# An antibody Fv against tropinone reductase I

The binder covers a patch of tropinone reductase I comprising a partly hydrophobic helix, the glycine-rich loop before it, and neighbouring loops and strands.

Target sequence: MTALVTGGTRGIGHAVVEELAELGATVYTCSRNEEALNKCLQEWSVKGFKVNGCVCDVSSRPQRVKLIQNVSSAFHGKLNILVSSITPM

Starting Fv: VH: EVQLVESGGGLIQPGGSLRLSCSASEFIPGSSLQTWVRQAPGKGLEWVSIIYGGGNTVYADSVKGRFSISRDDSRNTLYLQMNSLRAEDTAVYYCARLYLTPTPSGGIDYTLIWGQGTMVTVSS VL: QSALTQPPSASGSPGQSVTISCTGTRSDVRDLDYLSWYQQHPGKAPKLIISEASNRQSGVPARFSGSKSGNRASLTVSGLQTEDEADYYCSSDPDLDKVGVFGTGTKVTVL

All structures are modelled, and every gain, loss or tie in binding is computed rather than measured. Numbering is sequential along each chain. Binder residues are marked heavy or light, and unmarked residues are the target's. Each design modifies the template, the best sequence so far.

## The helix face and its borders

Do heavy Ser31→Asp, heavy Ser32→Tyr and heavy Tyr110→Phe leave affinity intact?

Prediction: No, affinity drops. In the template, heavy Ser31 grazes Glu19, heavy Ser32 hydrogen-bonds to it, and heavy Tyr110 rests against Ile12, Val16 and Val83. The variant cannot be placed reliably, so charge repulsion or crowding near Glu19 is only a possible cause.

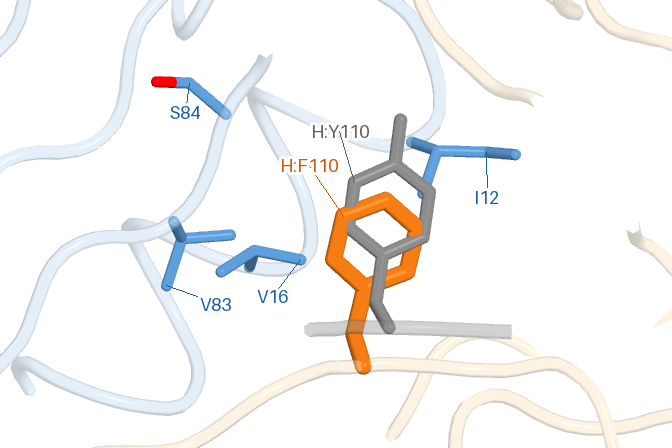
Heavy Tyr110→Phe is shown beside Ile12, Val16 and Val83, with the old side chain gray, the new one orange and target residues blue. Throughout, dashed lines are the polar contacts of just the one model drawn; some don't hold up in repeat predictions, and the text doesn't count them.

Should heavy Gly107→Leu with light Asp95→Gly be avoided?

Prediction: Not necessarily; the pair is neutral and is not carried forward. The leucine lies against Ile81 and Leu82, where glycine only brushed Leu82. However, the salt bridge from light Asp95 to Arg10 disappears, as does heavy Ser32's bond to Glu19. Gains and losses may cancel.

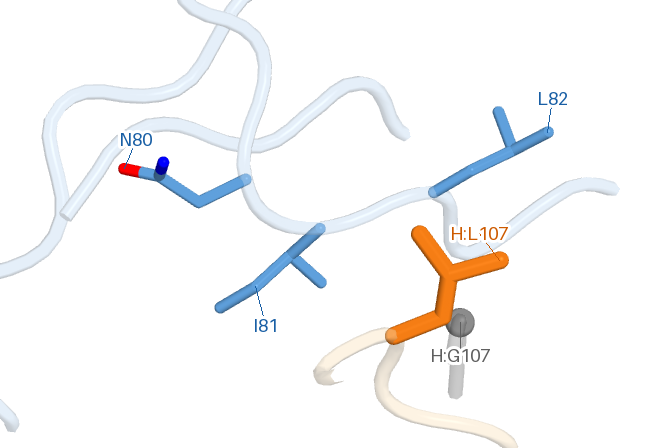
Heavy Gly107→Leu is shown with Asn80, Ile81 and Leu82.

What happens to binding with heavy Leu33→Trp and heavy Tyr52→Phe?

Prediction: It likely stays put, and the template stands. Tryptophan extends leucine's Ala15 contact to Gly11 and Ile12, while phenylalanine loses a faint Gly11 contact. New hydrogen bonds to Thr9 and Ile12 may be offset by a lost backbone bond to Gly11 and by light Lys68 approaching the similarly charged Arg32.

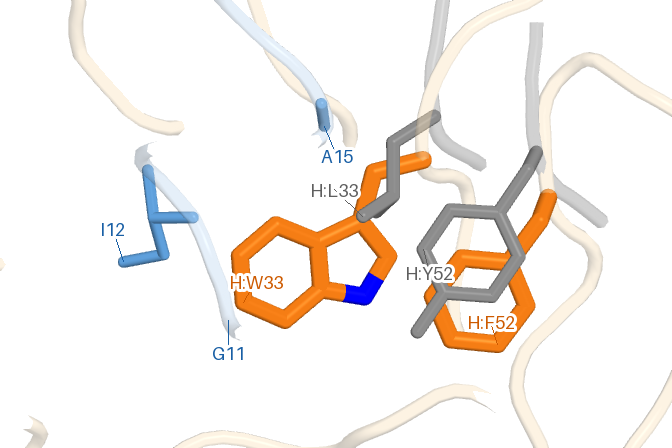
Heavy Leu33→Trp and heavy Tyr52→Phe appear with Gly11, Ile12 and Ala15.

Are heavy Tyr110→Arg and light Asp33→Asn likely to make the binder stickier?

Prediction: No, likely less sticky. No dependable pose emerges. Plausibly, arginine's charge suits the greasy Ile12 and Val16 poorly, and neutral asparagine cannot preserve light Asp33's salt bridge to Arg32.

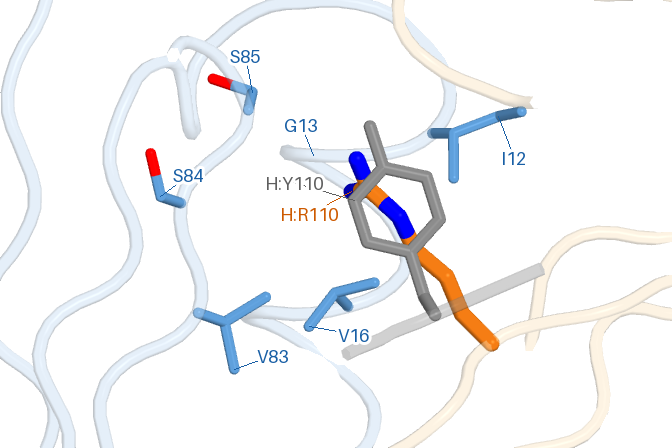
Heavy Tyr110→Arg appears with Ile12, Val16 and Val83.

Would the Fv bind better or worse after heavy Ser32→Asn, heavy Tyr110→Trp and light Pro94→Lys?

Prediction: Worse, apparently. The original residues supply, respectively, a hydrogen bond to Glu19, hydrophobic packing and a backbone bond to Gly11. The new arrangement is too uncertain to show which suffers.

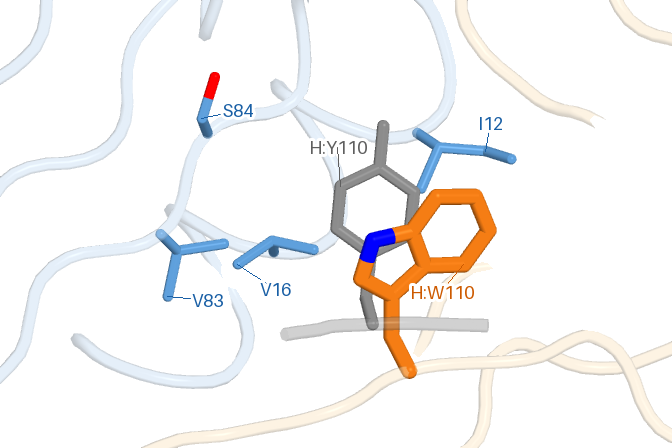
Heavy Tyr110→Trp is drawn with Ile12, Val16 and Val83.

Do heavy Tyr52→Ser, heavy Leu100→Val and heavy Ile108→Ala weaken or strengthen the association?

Prediction: They weaken it. In the template, heavy Tyr52 skims Gly11, heavy Leu100 covers Val16, Glu19 and Leu20, and heavy Ile108 meets Ile81. Smaller side chains probably sacrifice packing, though no trustworthy structure confirms this.

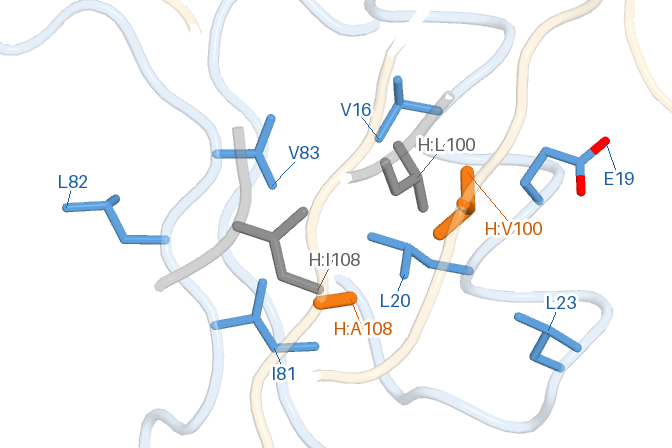
Heavy Leu100→Val and heavy Ile108→Ala appear with Val16, Glu19, Leu20 and Ile81.

Does affinity survive heavy Leu33→Pro and light Asn55→Met intact?

Prediction: No, it drops sharply. Heavy Leu33 normally sits against Ala15, while light Asn55 just reaches Ser84 and Ser85. Proline restricts the backbone and might distort CDR-H1, but the variant has no convincing placement, and methionine may contribute.

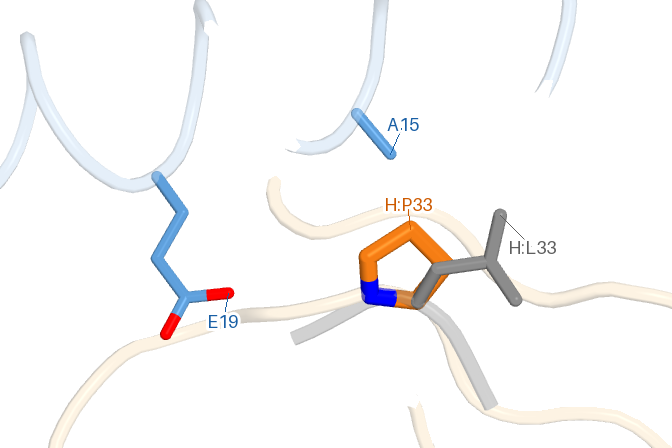
Heavy Leu33→Pro is laid onto the earlier pose beside Ala15 and Glu19.

## Around target Thr6, Glu19 and Arg32

Should heavy Gly107→Ser with light Glu52→Tyr be avoided?

Prediction: No, the pair boosts binding, and this design becomes the template. Where glutamate only grazed Thr6 and Ser84, light Tyr52 settles against Thr6, Gly7 and Val58. Light Tyr34 gains a hydrogen bond to Thr9, and light Asp93 meets Ile12. Heavy Ser107 merely brushes Ile81 and Leu82, so the broad aromatic ring seems the likelier contributor, although neither substitution is tested alone.

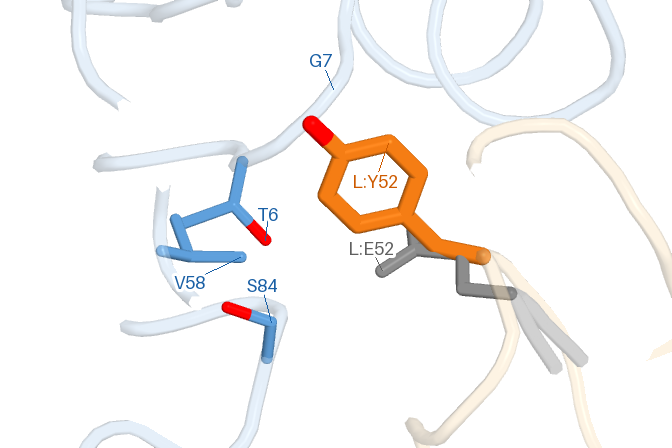
Light Glu52→Tyr is shown with Thr6, Gly7, Val58 and Ser84.

What happens to binding with heavy Ser32→Lys and light Asn55→Asp?

Prediction: It likely holds steady, and neither substitution is kept. The lysine still bonds to Glu19, through its backbone, and the aspartate turns a marginal Thr6 contact into a hydrogen bond. Other contacts around Glu19 reshuffle, and light Asp31 loses its salt bridge to Arg32, perhaps balancing the gains.

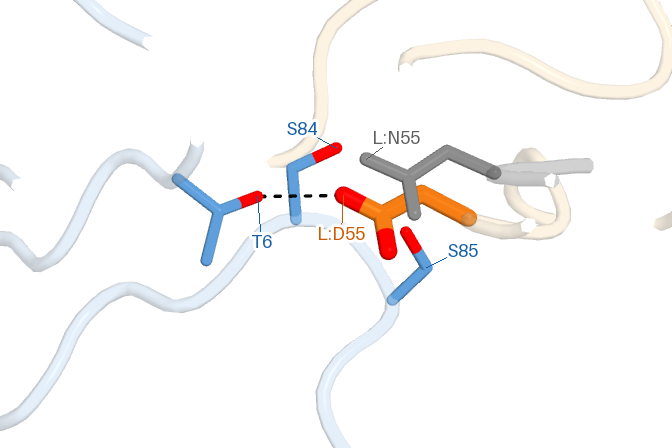
Light Asn55→Asp appears with Thr6, Ser84 and Ser85.

Are heavy Ser32→Asp, heavy Gly106→Asn and light Leu96→Phe likely to make the binder stickier?

Prediction: No, likely less sticky. The hydrogen bond to Glu19 gives way to two neighbouring negative charges, a plausible penalty. The asparagine adds only a glancing contact with Asn80, and phenylalanine leans on His14 as leucine did.

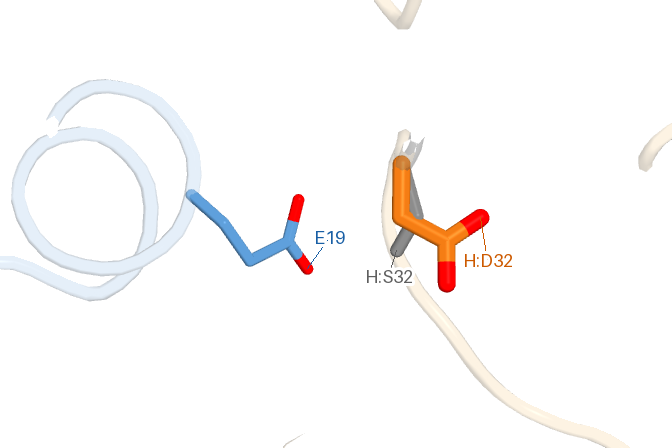
Heavy Ser32→Asp is drawn beside Glu19.

Would binding be better or worse after light Asp33→Ser, light Ser36→Asp and light Tyr52→Glu?

Prediction: Worse, apparently. Light position 33 trades its salt bridge to Arg32 for a hydrogen bond, and light position 52 leaves Thr6, Gly7 and Val58 for Ser85. Either loss could matter. Light position 36 remains on the fringe of Ile12.

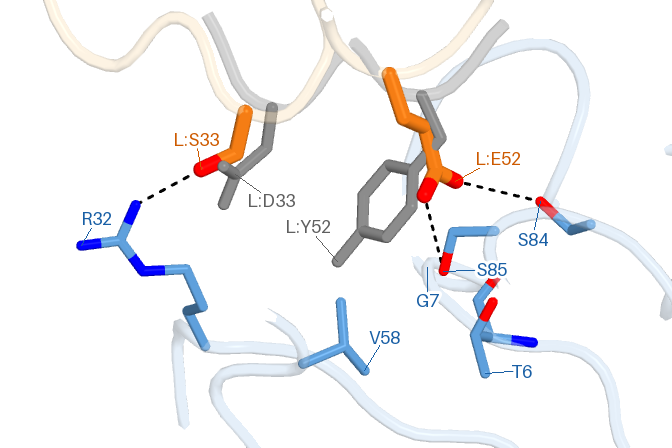
Light Tyr52→Glu and light Asp33→Ser appear with Thr6, Arg32, Val58 and Ser85.

## The glycine-rich loop and adjoining helix

Do heavy Leu98→Ile, light Tyr52→Phe and light Asp93→Thr weaken or strengthen the association?

Prediction: They weaken it. The binder shifts: isoleucine keeps Ala15 but loses Val16, threonine keeps Gly11 but loses Ile12, and phenylalanine moves from the Thr6 patch to Ser85. Tyrosine's hydroxyl might help seat the ring, but its effect is not isolated.

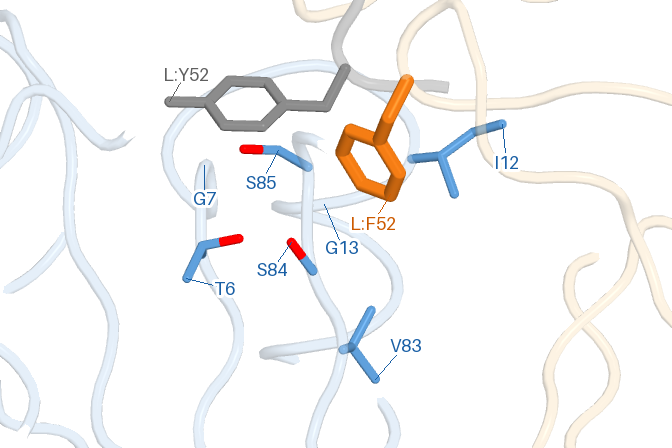
Light Tyr52→Phe is shown with Thr6, Gly7 and Ser85.

Do heavy Leu33→Tyr, heavy Tyr110→Met and light Tyr34→Trp leave affinity intact?

Prediction: No, affinity falls. The new tyrosine adds Gly11 and Ile12 to the Ala15 contact, but methionine holds only Ile12, releasing Val16. Tryptophan gives up Thr9 and Arg10, bonding to Gly7's backbone and lying against Ile12 and Gly13. The pose moves and light Tyr52 loses Gly7 and Val58, suggesting that the new contacts displace more useful ones.

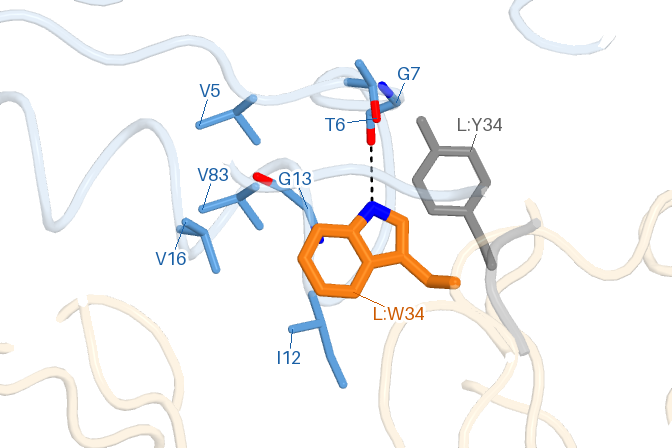
Light Tyr34→Trp appears with Gly7, Ile12 and Gly13, the old binder laid onto the new pose.

Should heavy Leu98→Ile with light Ser36→Asp be avoided?

Prediction: Yes, binding drops steeply. The complex cannot be modelled with confidence. Branching nearer the backbone may spoil heavy Leu98's fit against Ala15 and Val16, while aspartate puts a charge where serine skimmed the nonpolar Ile12. Each substitution also occurs in an earlier unfavorable design.

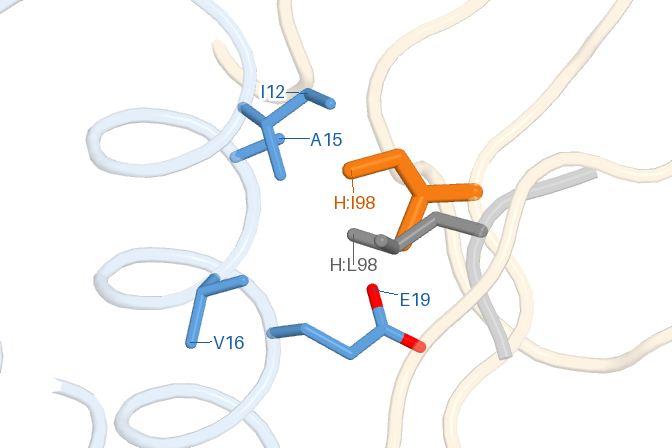
Heavy Leu98→Ile is drawn with Ile12, Ala15 and Val16.

What happens to binding with heavy Ile108→Leu and heavy Tyr110→Ser?

Prediction: It likely goes down. Leucine nestles against Ile81, whereas this template's isoleucine only grazes Leu82 and Val83. Serine, however, replaces the ring's packing against Ile12 and Val16 with faint contacts to Val16 and Val83. That loss probably outweighs any gain.

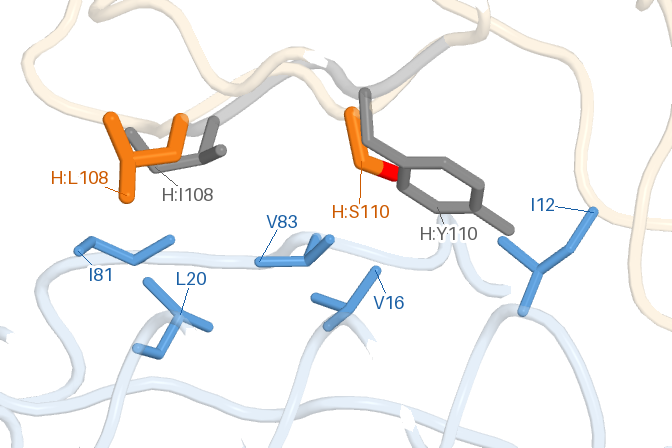
Heavy Ile108→Leu and heavy Tyr110→Ser appear with Ile12, Val16, Ile81 and Val83.

Are light Asp33→Gly and light Tyr52→Asn likely to make the binder stickier?

Prediction: No, likely less sticky. Glycine forfeits the Arg32 salt bridge, and asparagine meets Ser85 instead of Thr6, Gly7 and Val58. Light Tyr34's bond to Thr9 also goes. Lost charge pairing and lost packing may both contribute.

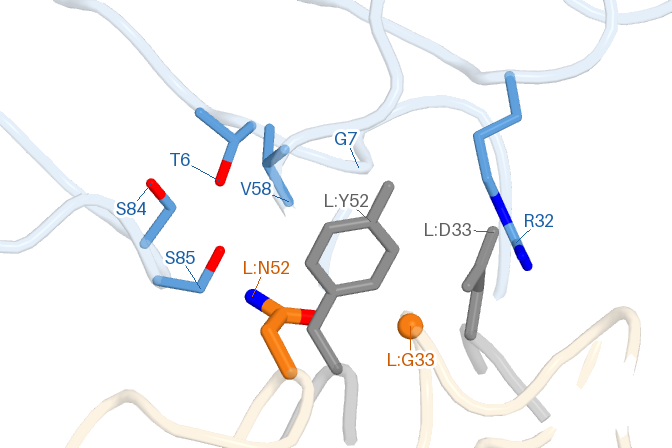
Light Tyr52→Asn and light Asp33→Gly are shown with Thr6, Arg32, Val58 and Ser85.

Would the Fv bind better or worse after heavy Tyr52→Arg, heavy Leu100→Ile and heavy Ile108→Leu?

Prediction: Far better, and all three enter the template. Heavy Tyr52 had no lasting contact, but the long, flexible arginine hydrogen-bonds to His14 and lies against Ala15. Isoleucine retains Glu19 and Leu20 while releasing Val16, and leucine exchanges marginal contacts for packing against Ile81. Heavy Ser32 gains hydrogen bonds to Ala15 and Glu19. A fuller grip on the helix may explain the gain, which belongs to the combination.

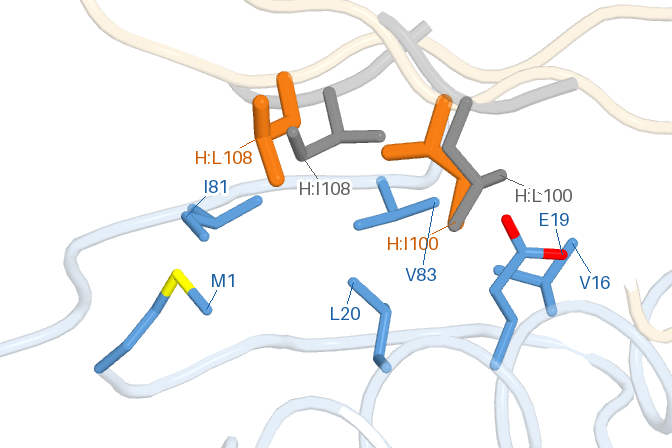
Heavy Leu100→Ile and heavy Ile108→Leu appear with Val16, Glu19, Leu20 and Ile81.

## The whole interface

The best design combines heavy Tyr52→Arg, heavy Leu100→Ile, heavy Gly107→Ser, heavy Ile108→Leu and light Glu52→Tyr. It is predicted to bind far better than the starting Fv, with moderate confidence in the modelled interface.

Final Fv: VH: EVQLVESGGGLIQPGGSLRLSCSASEFIPGSSLQTWVRQAPGKGLEWVSIIRGGGNTVYADSVKGRFSISRDDSRNTLYLQMNSLRAEDTAVYYCARLYITPTPSGSLDYTLIWGQGTMVTVSS VL: QSALTQPPSASGSPGQSVTISCTGTRSDVRDLDYLSWYQQHPGKAPKLIISYASNRQSGVPARFSGSKSGNRASLTVSGLQTEDEADYYCSSDPDLDKVGVFGTGTKVTVL

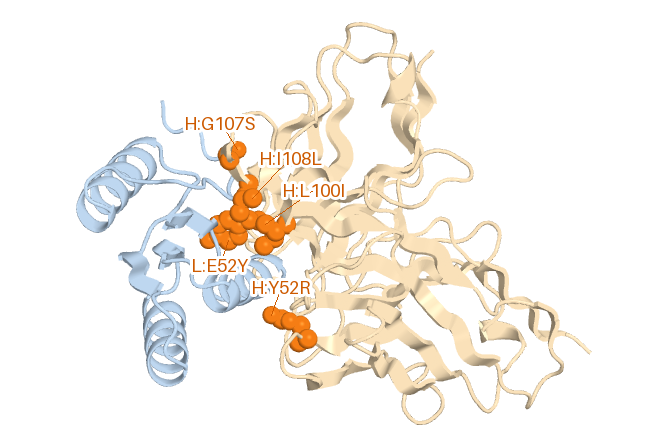
The final complex shows the target in pale blue, the binder in pale orange and side chains changed from the start as orange spheres.

Along the target helix, the predictions favor hydrophobic side chains of particular shapes: heavy Tyr110 over Ile12 and Val16, heavy Leu98 over Ala15 and Val16, and heavy Ile100 by Leu20, with heavy Leu108 against nearby Ile81. The helix's polar residues suit hydrogen-bond partners, heavy Arg52 for His14 and heavy Ser32 for Glu19. Around the glycine-rich loop, the predictions favor light Tyr52 across Thr6, Gly7 and Val58, light Tyr34 bonded to Thr9, and acidic light Asp33 facing Arg32.

They disfavor designs that replace heavy Tyr110, light Tyr52 or light Asp33, shrink the CDR-H3 hydrophobic residues, put proline at heavy 33 or isoleucine at heavy 98, or add an acid at heavy 32 or light 36. Because every design changes several residues, each of these single-position preferences remains an inference.